Designing a minibinder for a Thalassomonas acetyltransferase

The site on this GNAT family N-acetyltransferase from Thalassomonas mixes greasy side chains with acidic and basic ones across strands, loops and a little helix. A binder must cover the nonpolar patches without stranding charged groups away from water. All structures and binding effects here are model predictions, not experimental findings.

Target: MTTFDEIKINPLTPKQWPEFMRIRLYPDQQRFVPTPEKIRGQFIFERTDKKAPFEIFVIELDNQVAGFFTLVKDVDDYLWFGGFQIDIAFQNAGIGRAVFERLFAFVAKSPEYAGISLNVQYSNKTVIRFYQRMGLSQVAMMKPADEALWLMKISRENILQMVKKSA

Starting binder, 66 residues: MEKLSPAQRLLRYRAYRAGDPEYYKKLIRIIRAALKEARREGNKMLIEYLKRMLKKAIEKYKSSIQ

Co-folded model of the target and the binder:
């Protein structure tokens, strides 16, 4: 099982675009998340057209790109976590938990962030349960035109409690 | 061109631009439209979420013009 210290999380570098673009999911997973191509398009759009602090973070294990996620600060000072994907070859190795432990440690040391927010499709029960185990709560449901989404959050106060327990 | 619901516009307009009064003004309008829709639908949890978001956006707007 992958632990806190085994993964490296850094902003995507130009040399990593080829590995980023080759990240694979099972077909029934891909329908819940945008493709790497769509995320790259959003990154370029947000950086060149809207000047927003949108960042892609690469998750490395054994010097390989194992996955990625995106972060952007929201108006309520929560970090919006998105696009989270782990390549097929690295799934079921505890990376998801390790990523959230790293995010919690980061937020705990960074008082300008009020917590972590995300959305997840209503039908993605396995991922909803995973987020609940990490301490996130469903706070609202939105119904965009083609599917319902849960908004899930964990406050800084709760993150600090969880980090304290792990110390 | 696909017509976007207020909720969809809010999700797309999440790219935060700290200190920009025009960003906050547009965000406030989007949140108010989403709040009106949520109230019409009786979506109590979303109403509470959007009220908190609106309060934060207004606070940030006021700070950005001082």

Each round mutates the binder and is compared with the running best, initially the starting design.

Round 1. Tyrosine goes in place of Arg17, which hydrogen-bonds to the target's Lys50 backbone, and isoleucine in place of Leu46, which rests on target Ala140 and Met142. With these mutations, the binder is predicted to bind far less avidly. The model cannot place it reliably, so contacts offer no explanation.

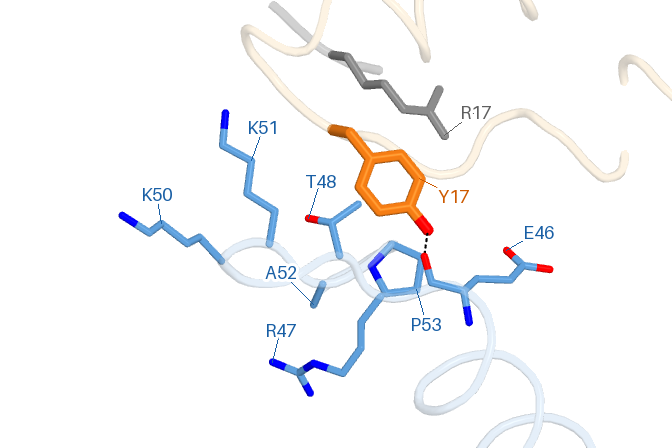
Tyrosine (orange) in place of Arg17 (gray), with target residues including Glu46, Lys50 and Pro53 in blue. Only one of the repeated predictions is pictured each time, with dashes for its possible hydrogen bonds; a bond that most other predictions lack is treated as absent in the text.

Round 2. Methionine goes in place of both Arg17, beside target Lys50, and Lys60, which touches target Val75 and forms a salt bridge with Asp77. The predicted outcome is a large loss of binding. No dependable pose emerges, though methionine cannot supply that bridge, which may matter.

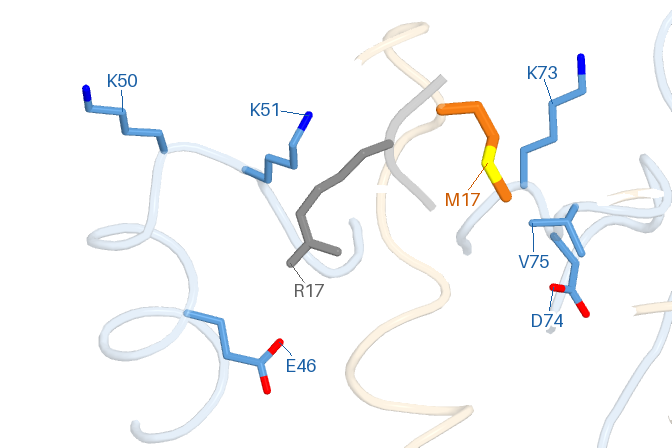
Methionine in place of Arg17, with target Glu46, Lys50 and Lys73.

Round 3. Valine goes in place of Arg17, whose positive charge lies near target Lys50, and leucine in place of Met45, which contacts target Val139 and Ala140. The variant looks neither better nor worse in predicted binding and is set aside. Val17 meets target Ala52, and Leu45 keeps Ala140. Neither original side chain seems indispensable.

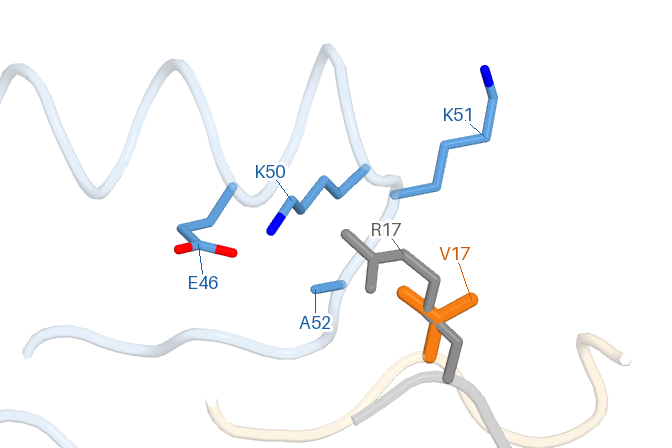
Valine in place of Arg17, with target Lys50 and Ala52.

Round 4. Tyrosine goes in place of Ala15, which only grazes target Glu46, Ala52 and Val72, and glutamine in place of Met53, which lies against target Val75 and Asp76. What the pair does is boost predicted binding, making this the running best. Tyr15 reaches target Pro53 and Phe54, and Gln53 keeps Asp76, although the binder's Arg17 loses its hydrogen bond. The ring plausibly fills vacant nonpolar space, while an amide may suit an acidic neighbour.

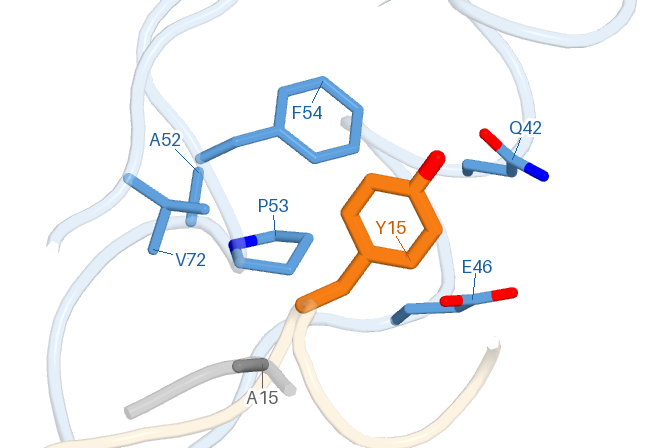
Tyrosine in place of Ala15, with target Pro53, Phe54 and Val72.

Round 5. Tryptophan goes in place of Leu27, which touches target Val75, and phenylalanine in place of Leu46, over target Ala140 and Met142. Introducing them sharply decreases predicted affinity. Trp27 still meets Val75, but Phe46 keeps only Met142. The binder's Gln53 gains a hydrogen bond while its Lys60 loses one, suggesting that the added bulk shifts the third helix.

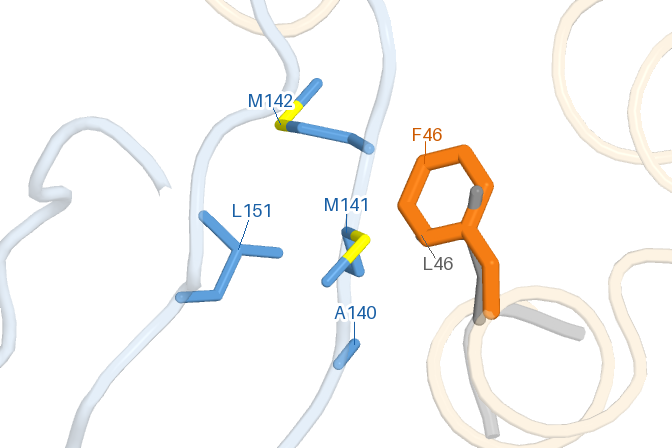
Phenylalanine in place of Leu46, with target Ala140 and Met142.

Round 6. Valine goes in place of Leu10, which brushes target Met142, and alanine in place of Leu46, which covers Ala140 and Met142. In this mutant, predicted binding is greatly diminished. Val10 makes no lasting contact and Ala46 hardly reaches the strand, probably leaving nonpolar surface poorly covered.

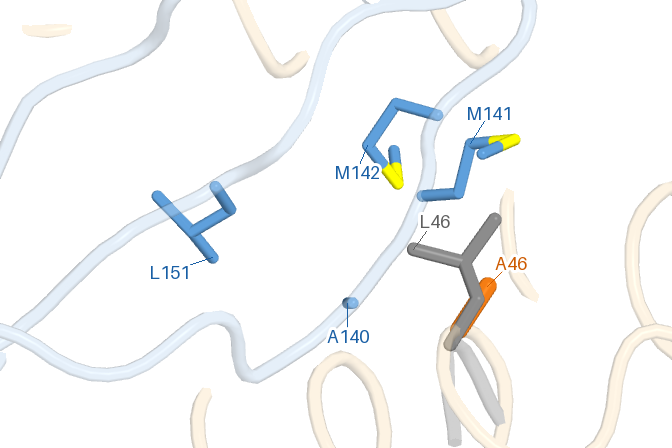
Alanine in place of Leu46, with target Ala140, Met141 and Met142.

Round 7. Glutamine goes in place of Leu11, which leans on target Met142, and asparagine in place of Arg12, which has no regular partner. The binder may well bind less avidly, the model predicts. Gln11 trades Met142 for a hydrogen bond to target Asn119, while Asn12 remains unengaged. That bond may not repay the lost hydrophobic packing.

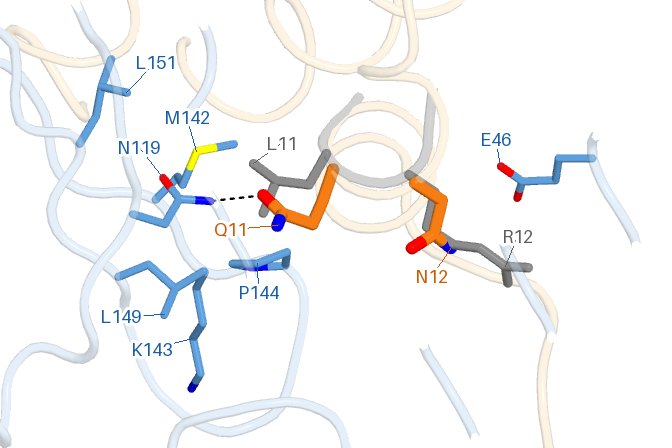
Glutamine in place of Leu11 and asparagine in place of Arg12, with target Asn119 and Met142.

Round 8. Histidine goes in place of the unpartnered Arg12, and isoleucine in place of Met45, beside target Val139 and Ala140. The computed outcome is a severe loss of binding. The pose is too uncertain to show why.

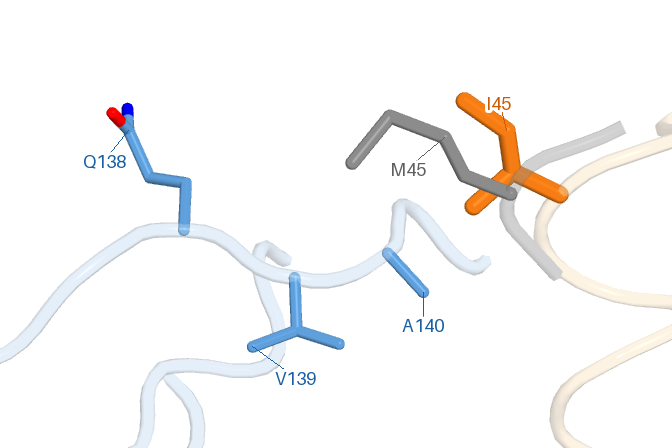
Isoleucine in place of Met45, with target Val139 and Ala140.

Round 9. Glutamine goes in place of both Ala18, which lacks a steady contact, and Met45, on target Val139 and Ala140. The variant looks like a better binder in the model and becomes the running best. Gln18 hydrogen-bonds to the target's Lys73 backbone, Gln45 keeps Ala140, and the binder's Arg14 and Tyr15 settle onto target Val72. The new bond may anchor the loop, though either mutation could contribute.

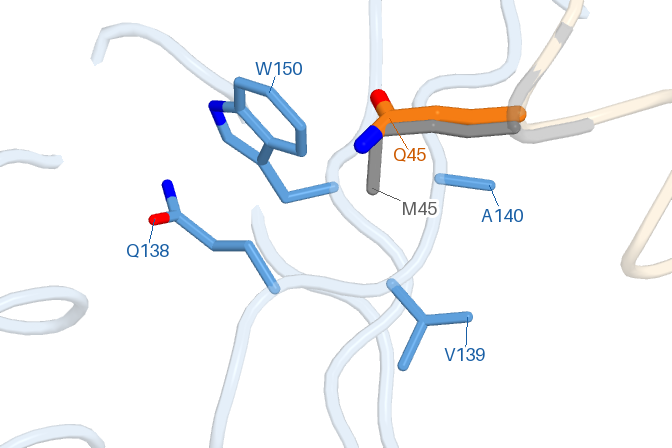
Glutamine in place of Met45, with target Val139 and Ala140.

Round 10. Arginine goes in place of Leu11, now against target Met142 and Pro144, and tryptophan in place of Tyr49, which contacts target Leu151. What this does is reduce predicted binding drastically. With no trustworthy pose, charge on a greasy patch and an oversized ring are only possible explanations.

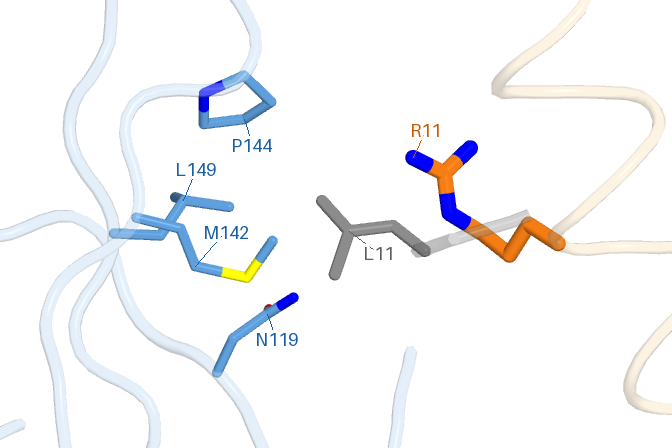
Arginine in place of Leu11, with the variant laid onto the earlier design's pose near target Met142 and Pro144.

Round 11. Leucine goes in place of Arg14, which lies on target Val72 and Trp80 and pairs with Asp74, and methionine in place of Gln53, beside target Asp76. Introducing both greatly lowers predicted affinity. Leu14 keeps only Trp80, while Met53 touches Val75 and Asp76. The missing salt bridge is a likely cost, but round 4's glutamine is also gone.

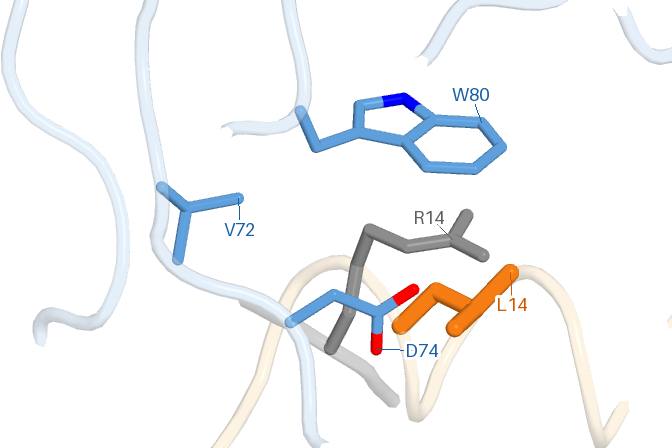
Leucine in place of Arg14, with target Val72, Asp74 and Trp80.

Round 12. Asparagine goes in place of Ser5, which hydrogen-bonds to the target's Pro144 backbone, and leucine in place of Tyr16, which skims target Glu46 and Pro53. This mutant's predicted binding is diminished. Asn5 keeps the bond and Leu16 stays peripheral, so contacts do not explain the decline.

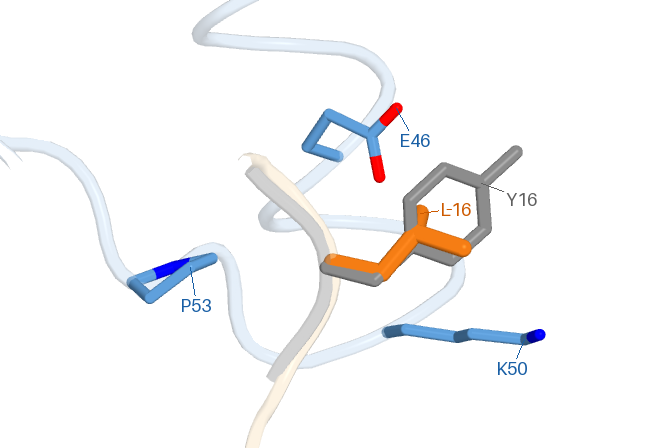
Leucine in place of Tyr16, with target Glu46, Lys50 and Pro53.

Round 13. Tyrosine goes in place of Ala7, which touches target Pro144, and proline in place of Arg17, now only loosely against target Lys50, Lys51 and Pro53. With these mutations, the binder is expected to bind more avidly, and it becomes the running best. Tyr7 spans target Met142, Lys143 and Pro144, Pro17 rests on Lys50, and the binder's Gln18 gains target Pro53. Wider coverage and a stiffer loop could both help.

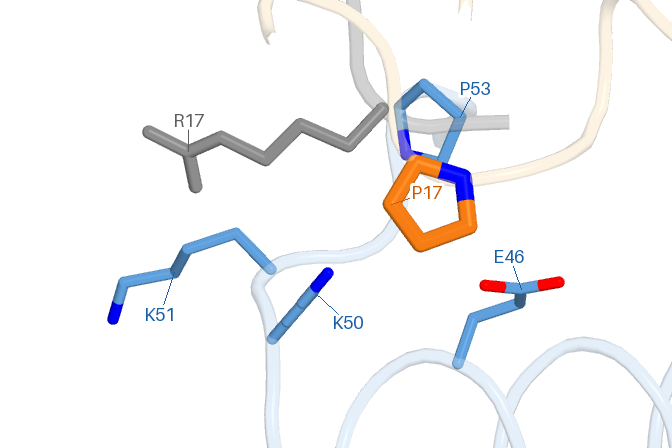
Proline in place of Arg17, with target Lys50, Lys51 and Pro53.

Round 14. Histidine goes in place of Tyr15, on target Phe54 and Val72, and lysine in place of Pro17, on target Lys50. The predicted outcome is a loss of binding. His15 exchanges Phe54 for target Trp80, and Lys17 forms a salt bridge with target Asp49. The binder's Arg14 and Gln18 each lose a packing contact, so the bridge may come at the expense of fit.

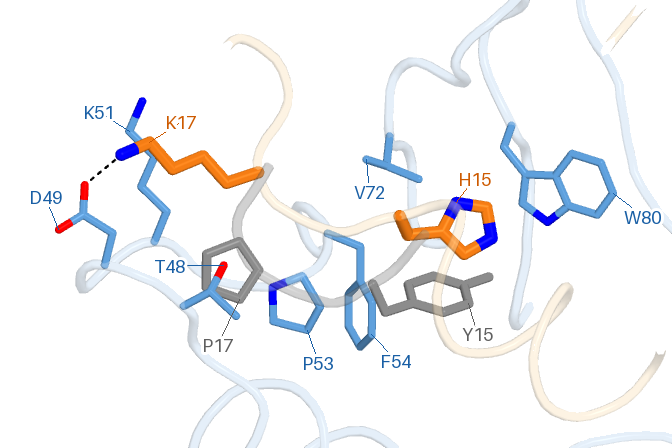
Histidine in place of Tyr15 and lysine in place of Pro17, with target Asp49, Phe54, Val72 and Trp80.

Round 15. Histidine goes in place of Gln8, which touches target Pro144, and glutamate in place of Arg14, the partner of target Asp74. The variant looks like a far worse binder in the model. No convincing pose remains, but repulsion between Glu14 and Asp74 is a reasonable suspect.

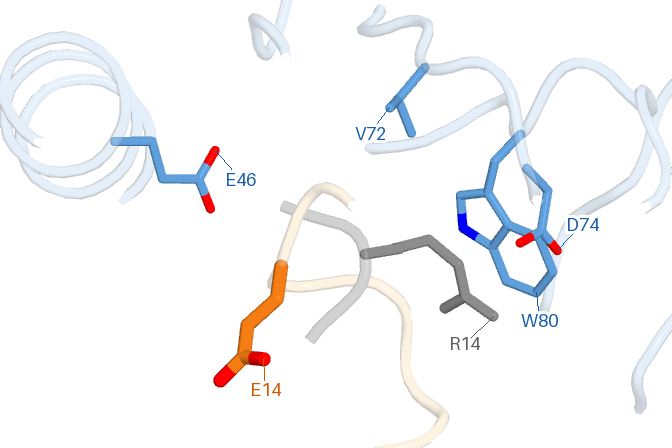
Glutamate in place of Arg14, with target Asp74 and Trp80.

Round 16. Leucine goes in place of Arg14, which contacts target Val72, Asp74 and Trp80, and histidine in place of Tyr15, on target Phe54 and Val72. What the pair does is cut predicted binding steeply. Both new residues touch Trp80, with His15 hydrogen-bonding to it, but that apparently cannot replace the salt bridge and broader packing.

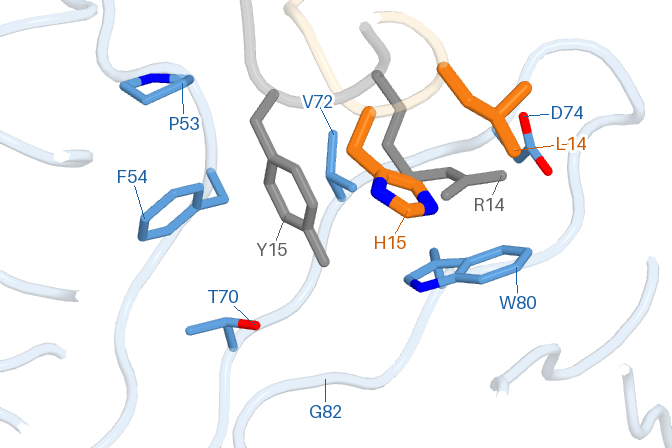
Leucine in place of Arg14 and histidine in place of Tyr15, with target Phe54, Val72, Asp74 and Trp80.

Round 17. Asparagine goes in place of Gln18, which touches target Pro53 and bonds to the Lys73 backbone, and valine in place of Leu46, on target Ala140 and Met142. Introducing them decreases predicted affinity by a wide margin. Asn18 loses both contacts, Val46 keeps only Met142, and the salt bridge from the binder's Arg14 disappears. Both replacements are probably too short.

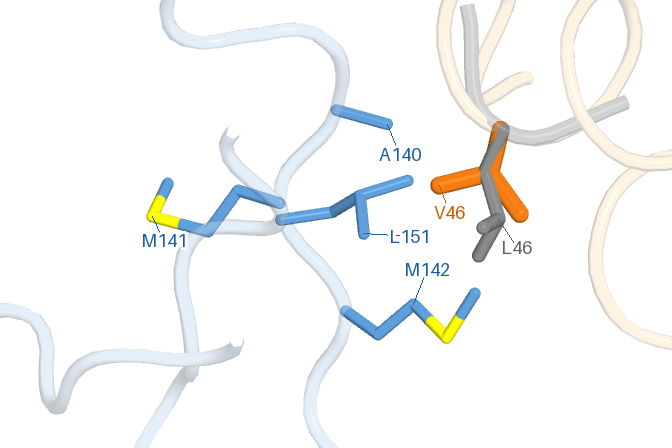
Valine in place of Leu46, with target Ala140 and Met142.

The overall best is the round 13 design, carrying Tyr7, Tyr15, Pro17, Gln18, Gln45 and Gln53. Its modelled interface is confident, and it is predicted to bind far better than the starting design.

Final binder: MEKLSPYQRLLRYRYYPQGDPEYYKKLIRIIRAALKEARREGNKQLIEYLKRQLKKAIEKYKSSIQ

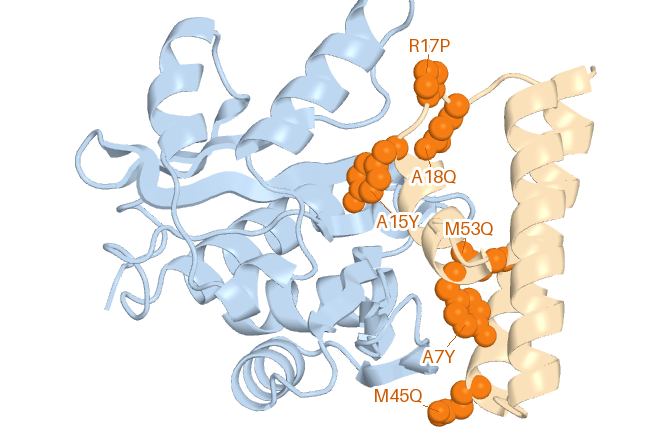
The final complex, with the target pale blue, the binder pale orange and side chains that differ from the start as orange spheres.

Since mutations come in pairs, lessons about single positions are inferences. The predictions favor nonpolar cover for the target's stretch from Ala140 to Pro144, supplied by the binder's Tyr7, Leu11 and Leu46. Leucine seems especially suited to position 46, where every variant with a smaller, bulkier or differently branched residue fares far worse. Across the site, they favor arginine at binder position 14 for target Asp74 and Trp80, tyrosine at 15 for Phe54 and Val72, and glutamine at 18 to reach the Lys73 backbone. Proline at 17, glutamine at 45 and 53, and the bridge from binder Lys60 to target Asp77 complete the favored arrangement. They argue against polar residues at position 11, removing or reversing the charge at 14, and trading established packing for a lone hydrogen bond or salt bridge.